Q: The target is HsaB, the reductase subunit of a flavin-dependent monooxygenase from Actinomycetes: MSMSTAPVVGNHPGRITPDVSAEDFREALSRFPSGVTVVVTEDDTGTPRGFTASAFTAVSQEPPLVLVCLTKSADSYPAFTTADRFAIHFAADENTPVATRFATKGADKFAGDDFDEHPDGLPALRGAVARLSCSMHARHDGGDHEILVGRVEGVHLGAAETPAVYHARRFHTLVPLG

The starting minibinder is: QRPGQKLPRDEILARAEAAIRAGDFDALHRLLRENAVDFELPDSAIGFIGEATPEELVAAVERSLDQ

Here is the predicted structure of the unmutated complex.
Amino acid sequence: MSMSTAPVVGNHPGRITPDVSAEDFREALSRFPSGVTVVVTEDDTGTPRGFTASAFTAVSQEPPLVLVCLTKSADSYPAFTTADRFAIHFAADENTPVATRFATKGADKFAGDDFDEHPDGLPALRGAVARLSCSMHARHDGGDHEILVGRVEGVHLGAAETPAVYHARRFHTLVPLG
Amino acid sequence: QRPGQKLPRDEILARAEAAIRAGDFDALHRLLRENAVDFELPDSAIGFIGEATPEELVAAVERSLDQ
Repeated sequence: MSMSTAPVVGNHPGRITPDVSAEDFREALSRFPSGVTVVVTEDDTGTPRGFTASAFTAVSQEPPLVLVCLTKSADSYPAFTTADRFAIHFAADENTPVATRFATKGADKFAGDDFDEHPDGLPALRGAVARLSCSMHARHDGGDHEILVGRVEGVHLGAAETPAVYHARRFHTLVPLG
Repeated sequence: QRPGQKLPRDEILARAEAAIRAGDFDALHRLLRENAVDFELPDSAIGFIGEATPEELVAAVERSLDQ
């Protein structure tokens, strides 16, 4: 392949190539399967707040770090800008109604009977595959999202073995390949 | 509803809207599953499951019924 020319920068100084299509970007991301997380904290008045996210990954083993991304337009965003701790739940397939509720603007997220008390003081989603108790390690600007890096201070492994999976804008359950 | 028999499209949509507006997402997911609706969440959930309005969820149910 020839390396003879740089692409012409369009009407946007500082770009080498045209902007990627928003539709193509969303479609590509939808094809990447992920788990589903329900993330909770308390705001500065002690009121529980939370959101659903598929953008989760392990970051480091030593120290034990994870991250999750939160859209800046979320109802819960202000609480996470000041929170010093949060809990991440890996949703089971049976938690998908709660995952939908935590992804709905204006919903009364904690009205249901879906949460237990936990020694770390934050709500614990009943039936979750796992729960990570996190201290806020760092916050990074991610454009229209904020990247929340948590240091894992505690782990609870649930009895549920069947995680919810998010793919192609749908919730799925897992079937072993055998 | 008899086992294995789907409700009419307009009844599914009306019940889904009622469940969404009541915040009863257990009822919503049960309704959709019992009627074999292949529910596709709104485009506002771009791989990072954002937040949808109740109106966007109702519209997504309608699109899923019409597929």

A: All structures and binding changes here are computed predictions for each variant, not measurements.

Q: What do the binder mutations F25K, D26I and D43S do?

A: Predicted binding is far weaker, so the starting design remains the reference. Originally, binder F25 lies against target P97, T100, R101 and T104, binder D26 touches target P97, and binder D43 forms a salt bridge with target R169. The candidate cannot be placed reliably, so its new contacts are unknown.

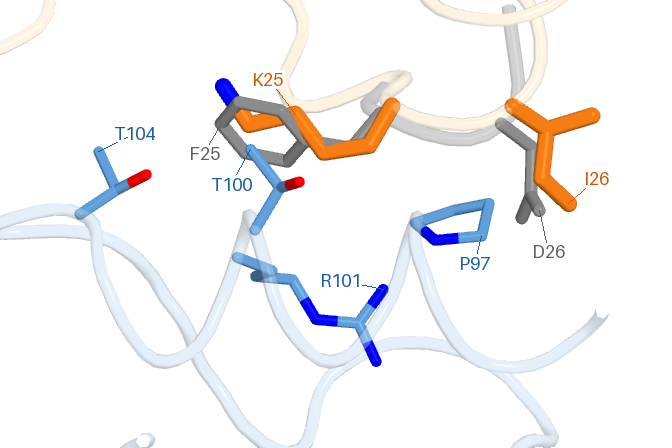
F25K and D26I near target P97, T100, R101 and T104, with old side chains gray, new ones orange and target residues blue. In every panel, a dashed line is a polar contact in that particular model; only those that persist from model to model count as bonds in the text.

Q: What about L41P and I49G, in the binder's loop?

A: Predicted binding is stronger, and this becomes the reference. Proline, lacking an amide hydrogen, loses L41's backbone hydrogen bond with target R169. G49 trades packing on target S54 for a backbone bond with target T71, while binder I46 gains one with S54. Glycine's flexibility may help the loop settle, though neither mutation is isolated.

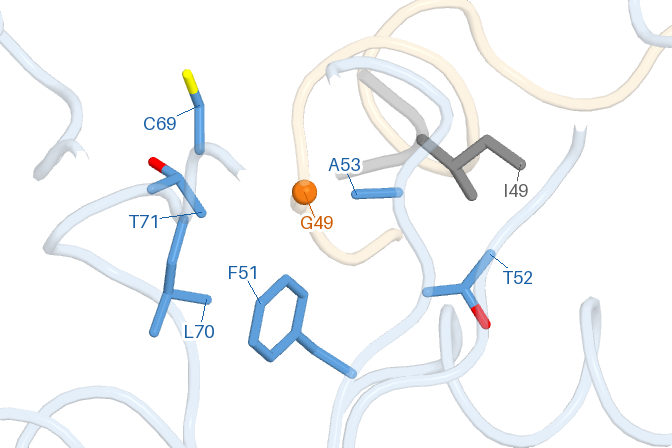
I49G near target T52, A53, C69 and T71, with the old binder laid onto the new pose.

Q: And D38P with E51D?

A: Predicted binding is essentially unchanged, and the reference stays. Binder P38 still touches target R170 but cannot form the salt bridge. The shorter D51 keeps its bridge to target K105 and loses the one to K109. New packing of binder F39 on target T100 and F171 may compensate.

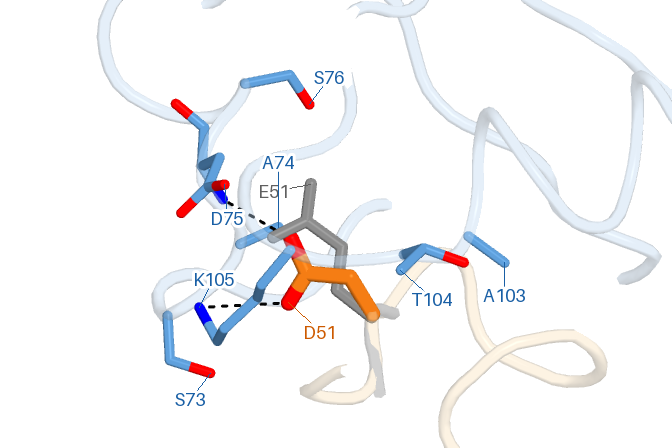
E51D beside target A74, D75, A103 and K105.

Q: Suppose E51D comes with F48P instead?

A: Again predicted binding is about the same, so neither is kept. Binder P48 gives up target L29, stays against H145 and makes backbone bonds with S54 and A55. Binder D51 again loses target K109. Backbone contacts may offset the missing aromatic ring.

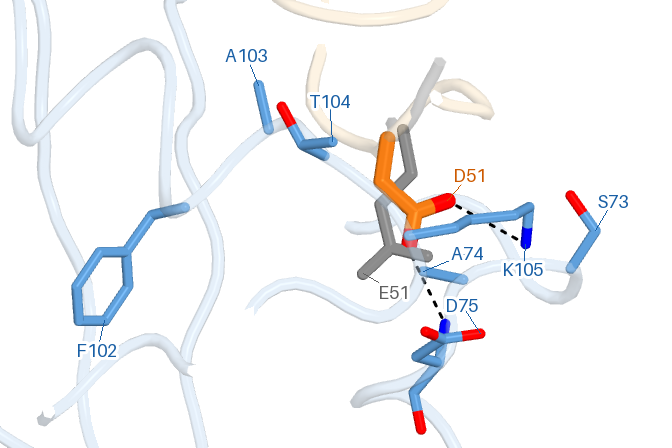
E51D among target A74, D75, F102 and K105.

Q: How do P41S and L57I fare?

A: They leave predicted binding about level, and the reference stands. Serine restores the backbone bond with target R169 and touches Y166, but binder I46 loses its bond with target S54. In the binder's third helix, isoleucine rests on target T104 as the similarly hydrophobic leucine does.

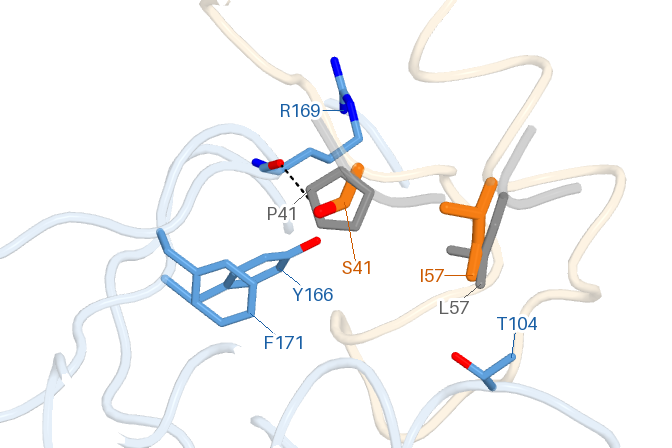
P41S and L57I with target T104, Y166, R169 and F171.

Q: What happens with D38L and F48Y?

A: This candidate has weaker predicted binding and is set aside. Leucine touches target R170 without aspartate's charge pairing, while tyrosine retains phenylalanine's contacts with target L29 and H145. The lost salt bridge may matter, but the D38P candidate tolerates that loss, so the contacts do not fully explain this.

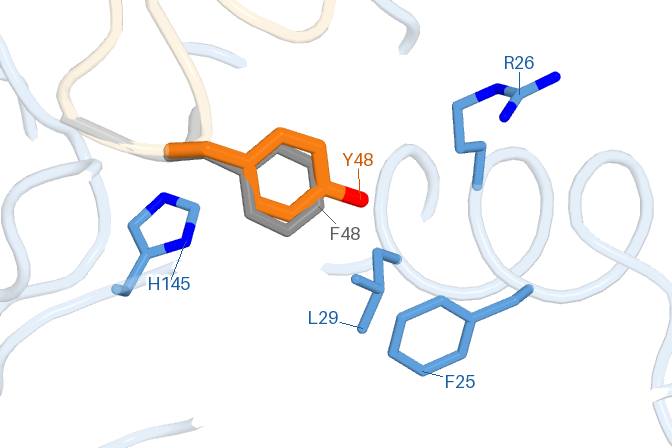
F48Y near target F25, R26, L29 and H145.

Q: And F25M, D38N and E51R together?

A: Predicted binding becomes much weaker. Binder M25 keeps the ring's partners, and N38 replaces the salt bridge to target R170 with a hydrogen bond. Binder R51 loses the bridges to target K105 and K109. A positive charge beside those lysines is plausibly unfavorable, though the other mutations may contribute.

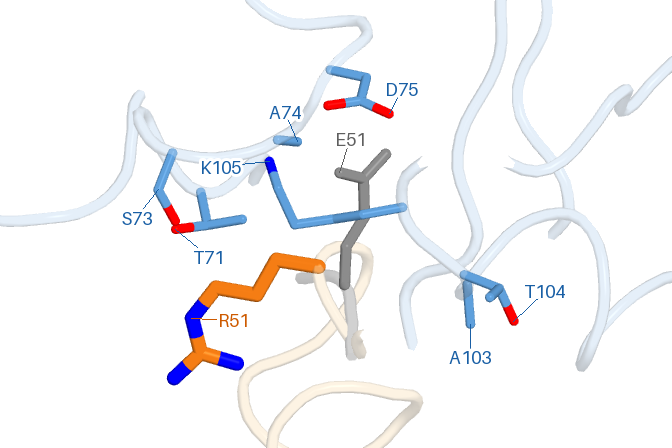
E51R beside target T71, A103 and K105.

Q: What of F25S, D38W and L57N?

A: The result is far weaker predicted binding. In the binder's second helix, serine hydrogen-bonds to the backbone of target P97 and R101 but loses the ring's contacts with T100 and T104. Tryptophan touches target R170 without a salt bridge, and asparagine swaps packing on target T104 for a hydrogen bond. Polar bonds seem a poor substitute for nonpolar coverage here.

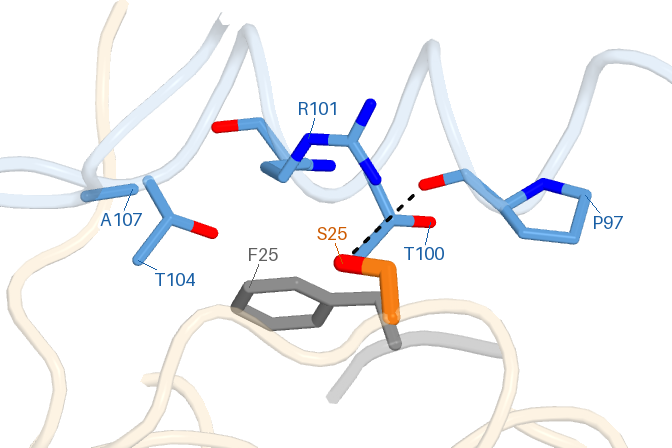
F25S facing target P97, T100, R101 and T104.

Q: How does a candidate with H29Q, G49N and A52I compare?

A: Its predicted binding is much weaker than the reference's. Binder Q29 hydrogen-bonds to target T96 but loses histidine's contacts with T100 and F171. Binder N49 exchanges the backbone bond with target T71 for bonds to S54 and A55. Binder I52 keeps its backbone bonds and adds packing on target A103. No single mutation can be blamed.

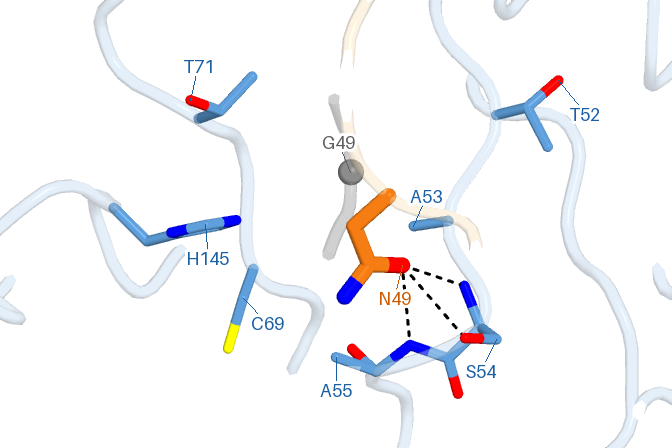
G49N among target A53, S54, A55 and T71.

Q: What comes of F25E, E40D and L57R?

A: Predicted binding weakens sharply. Binder E25 has no lasting contact with the target, whereas D40 gains a salt bridge with target R170 and binder R57 still touches target T104. Uncovering the patch beneath the phenylalanine is the likeliest cost.

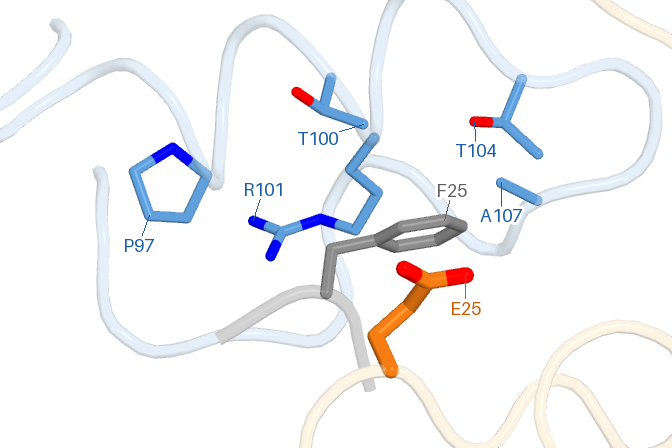
F25E near target P97, T100, R101 and T104.

Q: What about G49E, E51D and P54K?

A: These give stronger predicted binding, and all three enter the reference. Binder E49 trades the backbone bond with target T71 for packing and a hydrogen bond on H145. Binder D51 bridges to target K109 but no longer K105, and binder K54 only grazes target T104, where proline packs. Binder F48 also moves from target L29 and H145 into a pocket of T52, A99, T100, A103, Y166 and F171. That burial may help, but the credit belongs to the combination.

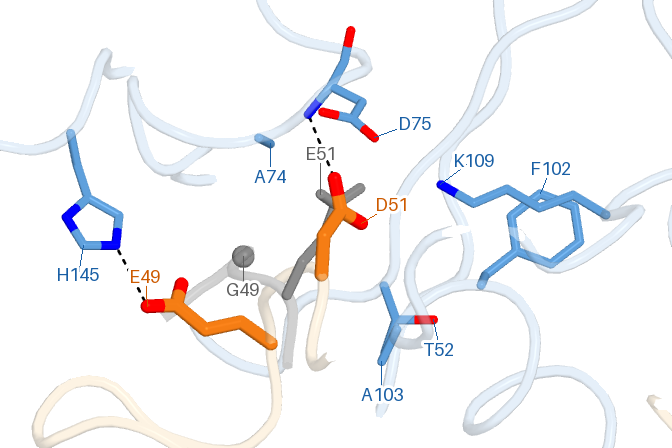
E51D and G49E with target A74, D75, K109 and H145.

Q: From there, what do F25Y, F39V and E49I do?

A: They make predicted binding far weaker. Isoleucine lies against target T52 and S54, abandoning glutamate's hydrogen bond with H145. Tyrosine keeps the ring's partners except target A107, and binder position 39 remains peripheral. Binder D43 also loses target Y166, suggesting a wider disturbance of the loop.

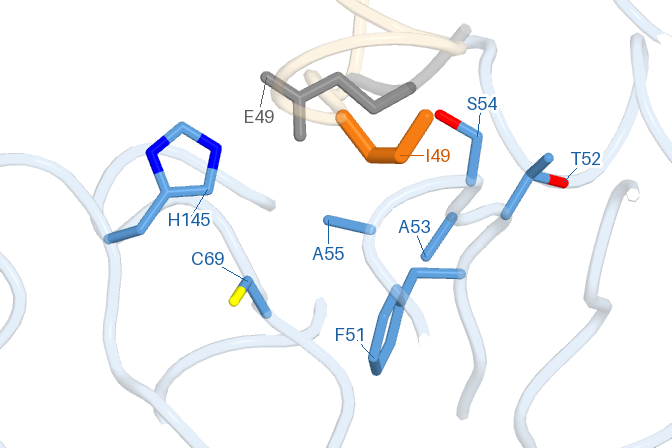
E49I near target T52, S54 and H145.

Q: And D38Q, F48D and L57N?

A: Predicted binding is weaker, so the reference holds. Binder D48 leaves the pocket and makes only a backbone hydrogen bond to target H145, consistent with the cost of burying a charge. Glutamine hydrogen-bonds to target R170 in place of the salt bridge, and asparagine trades packing on target T100 for a bond to T104.

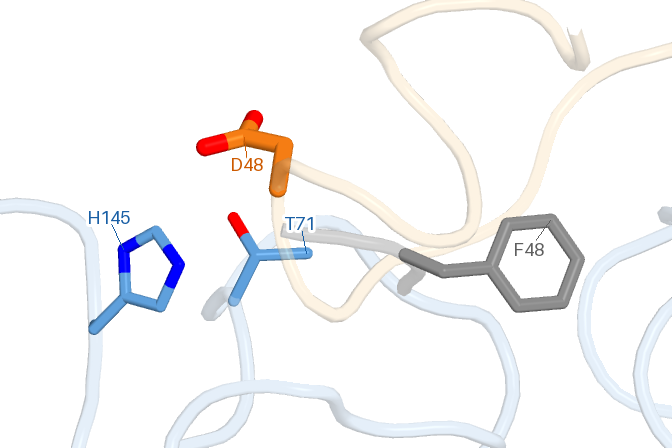
F48D near target T71 and H145, with the old binder laid onto the new pose.

Q: How does F25Q with F48L turn out?

A: The pair yields much weaker predicted binding. Leucine stays in the pocket, keeping the backbone bonds to target S54 and adding V36, but misses A99, T100 and A103. Glutamine loses target T104 and A107. Both replacements cover less of the target, and either could be responsible.

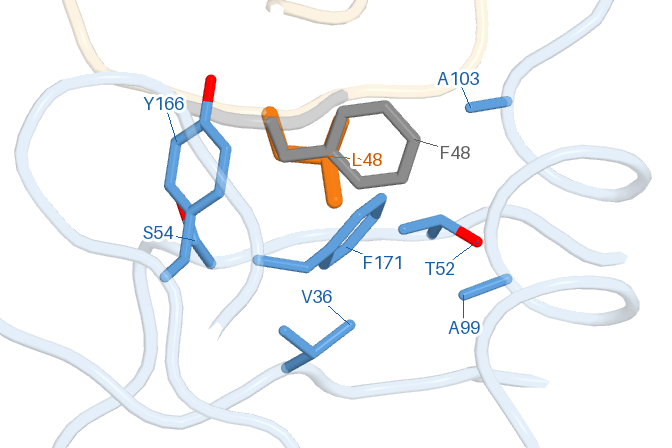
F48L among target V36, T52, S54, Y166 and F171.

Q: What about G47F with F48D?

A: Predicted binding is far weaker here. Binder F47 reaches target L29, where glycine only brushes S54 and Y166, but binder D48 holds no stable contact. A ring next door apparently cannot replace the one in the pocket.

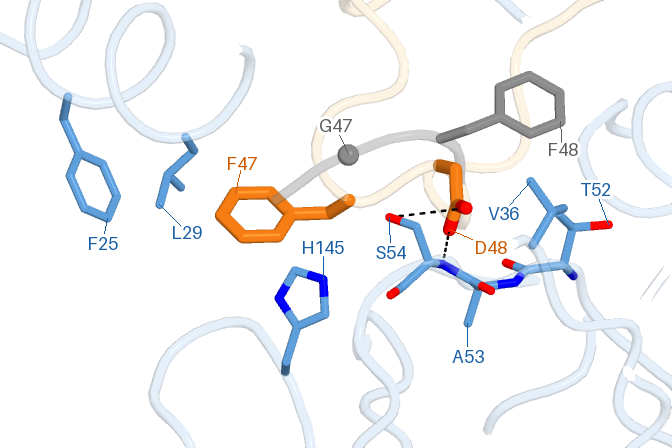
F48D and G47F near target L29, T52, S54 and H145.

Q: Which design is best overall?

A: The one carrying L41P, I49E (by way of glycine), E51D and P54K. Its modelled interface is confident, and its predicted binding is far stronger than the starting design's.

Its sequence is: QRPGQKLPRDEILARAEAAIRAGDFDALHRLLRENAVDFEPPDSAIGFEGDATKEELVAAVERSLDQ

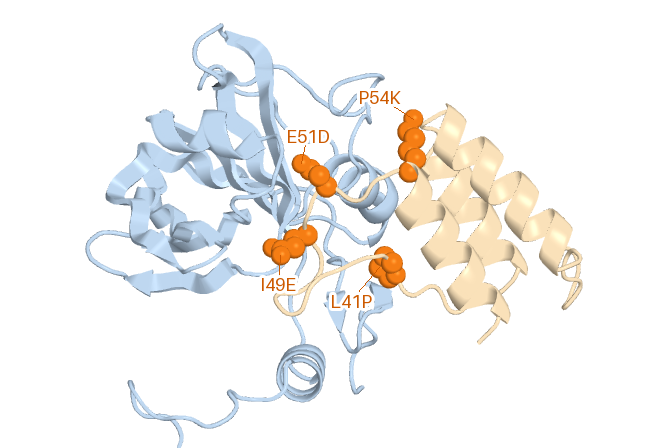
The whole final complex, with the target pale blue, the binder pale orange and side chains that differ from the start as orange spheres.

Q: What does this target want from a binder?

A: The predictions favor phenylalanine at binder positions 25 and 48, the first covering target P97, T100, R101 and T104, the second filling the pocket by target T52, Y166 and F171. Around them, they favor binder H29 hydrogen-bonding to target T100, a hydrophobic residue at 57, and loop backbone bonds to target S54, A103 and K105.

Acidic loop residues suit the surrounding charges: binder D38 and E40 pair with target R170, binder D43 with target R26, and binder D51 with target K109, while binder E49 hydrogen-bonds to target H145.

The predictions disfavor replacing binder F25, a positive charge at 51, asparagine or isoleucine at 49, and aspartate or leucine at 48 once that residue occupies the pocket. Because every candidate combines mutations, each of these preferences is an inference.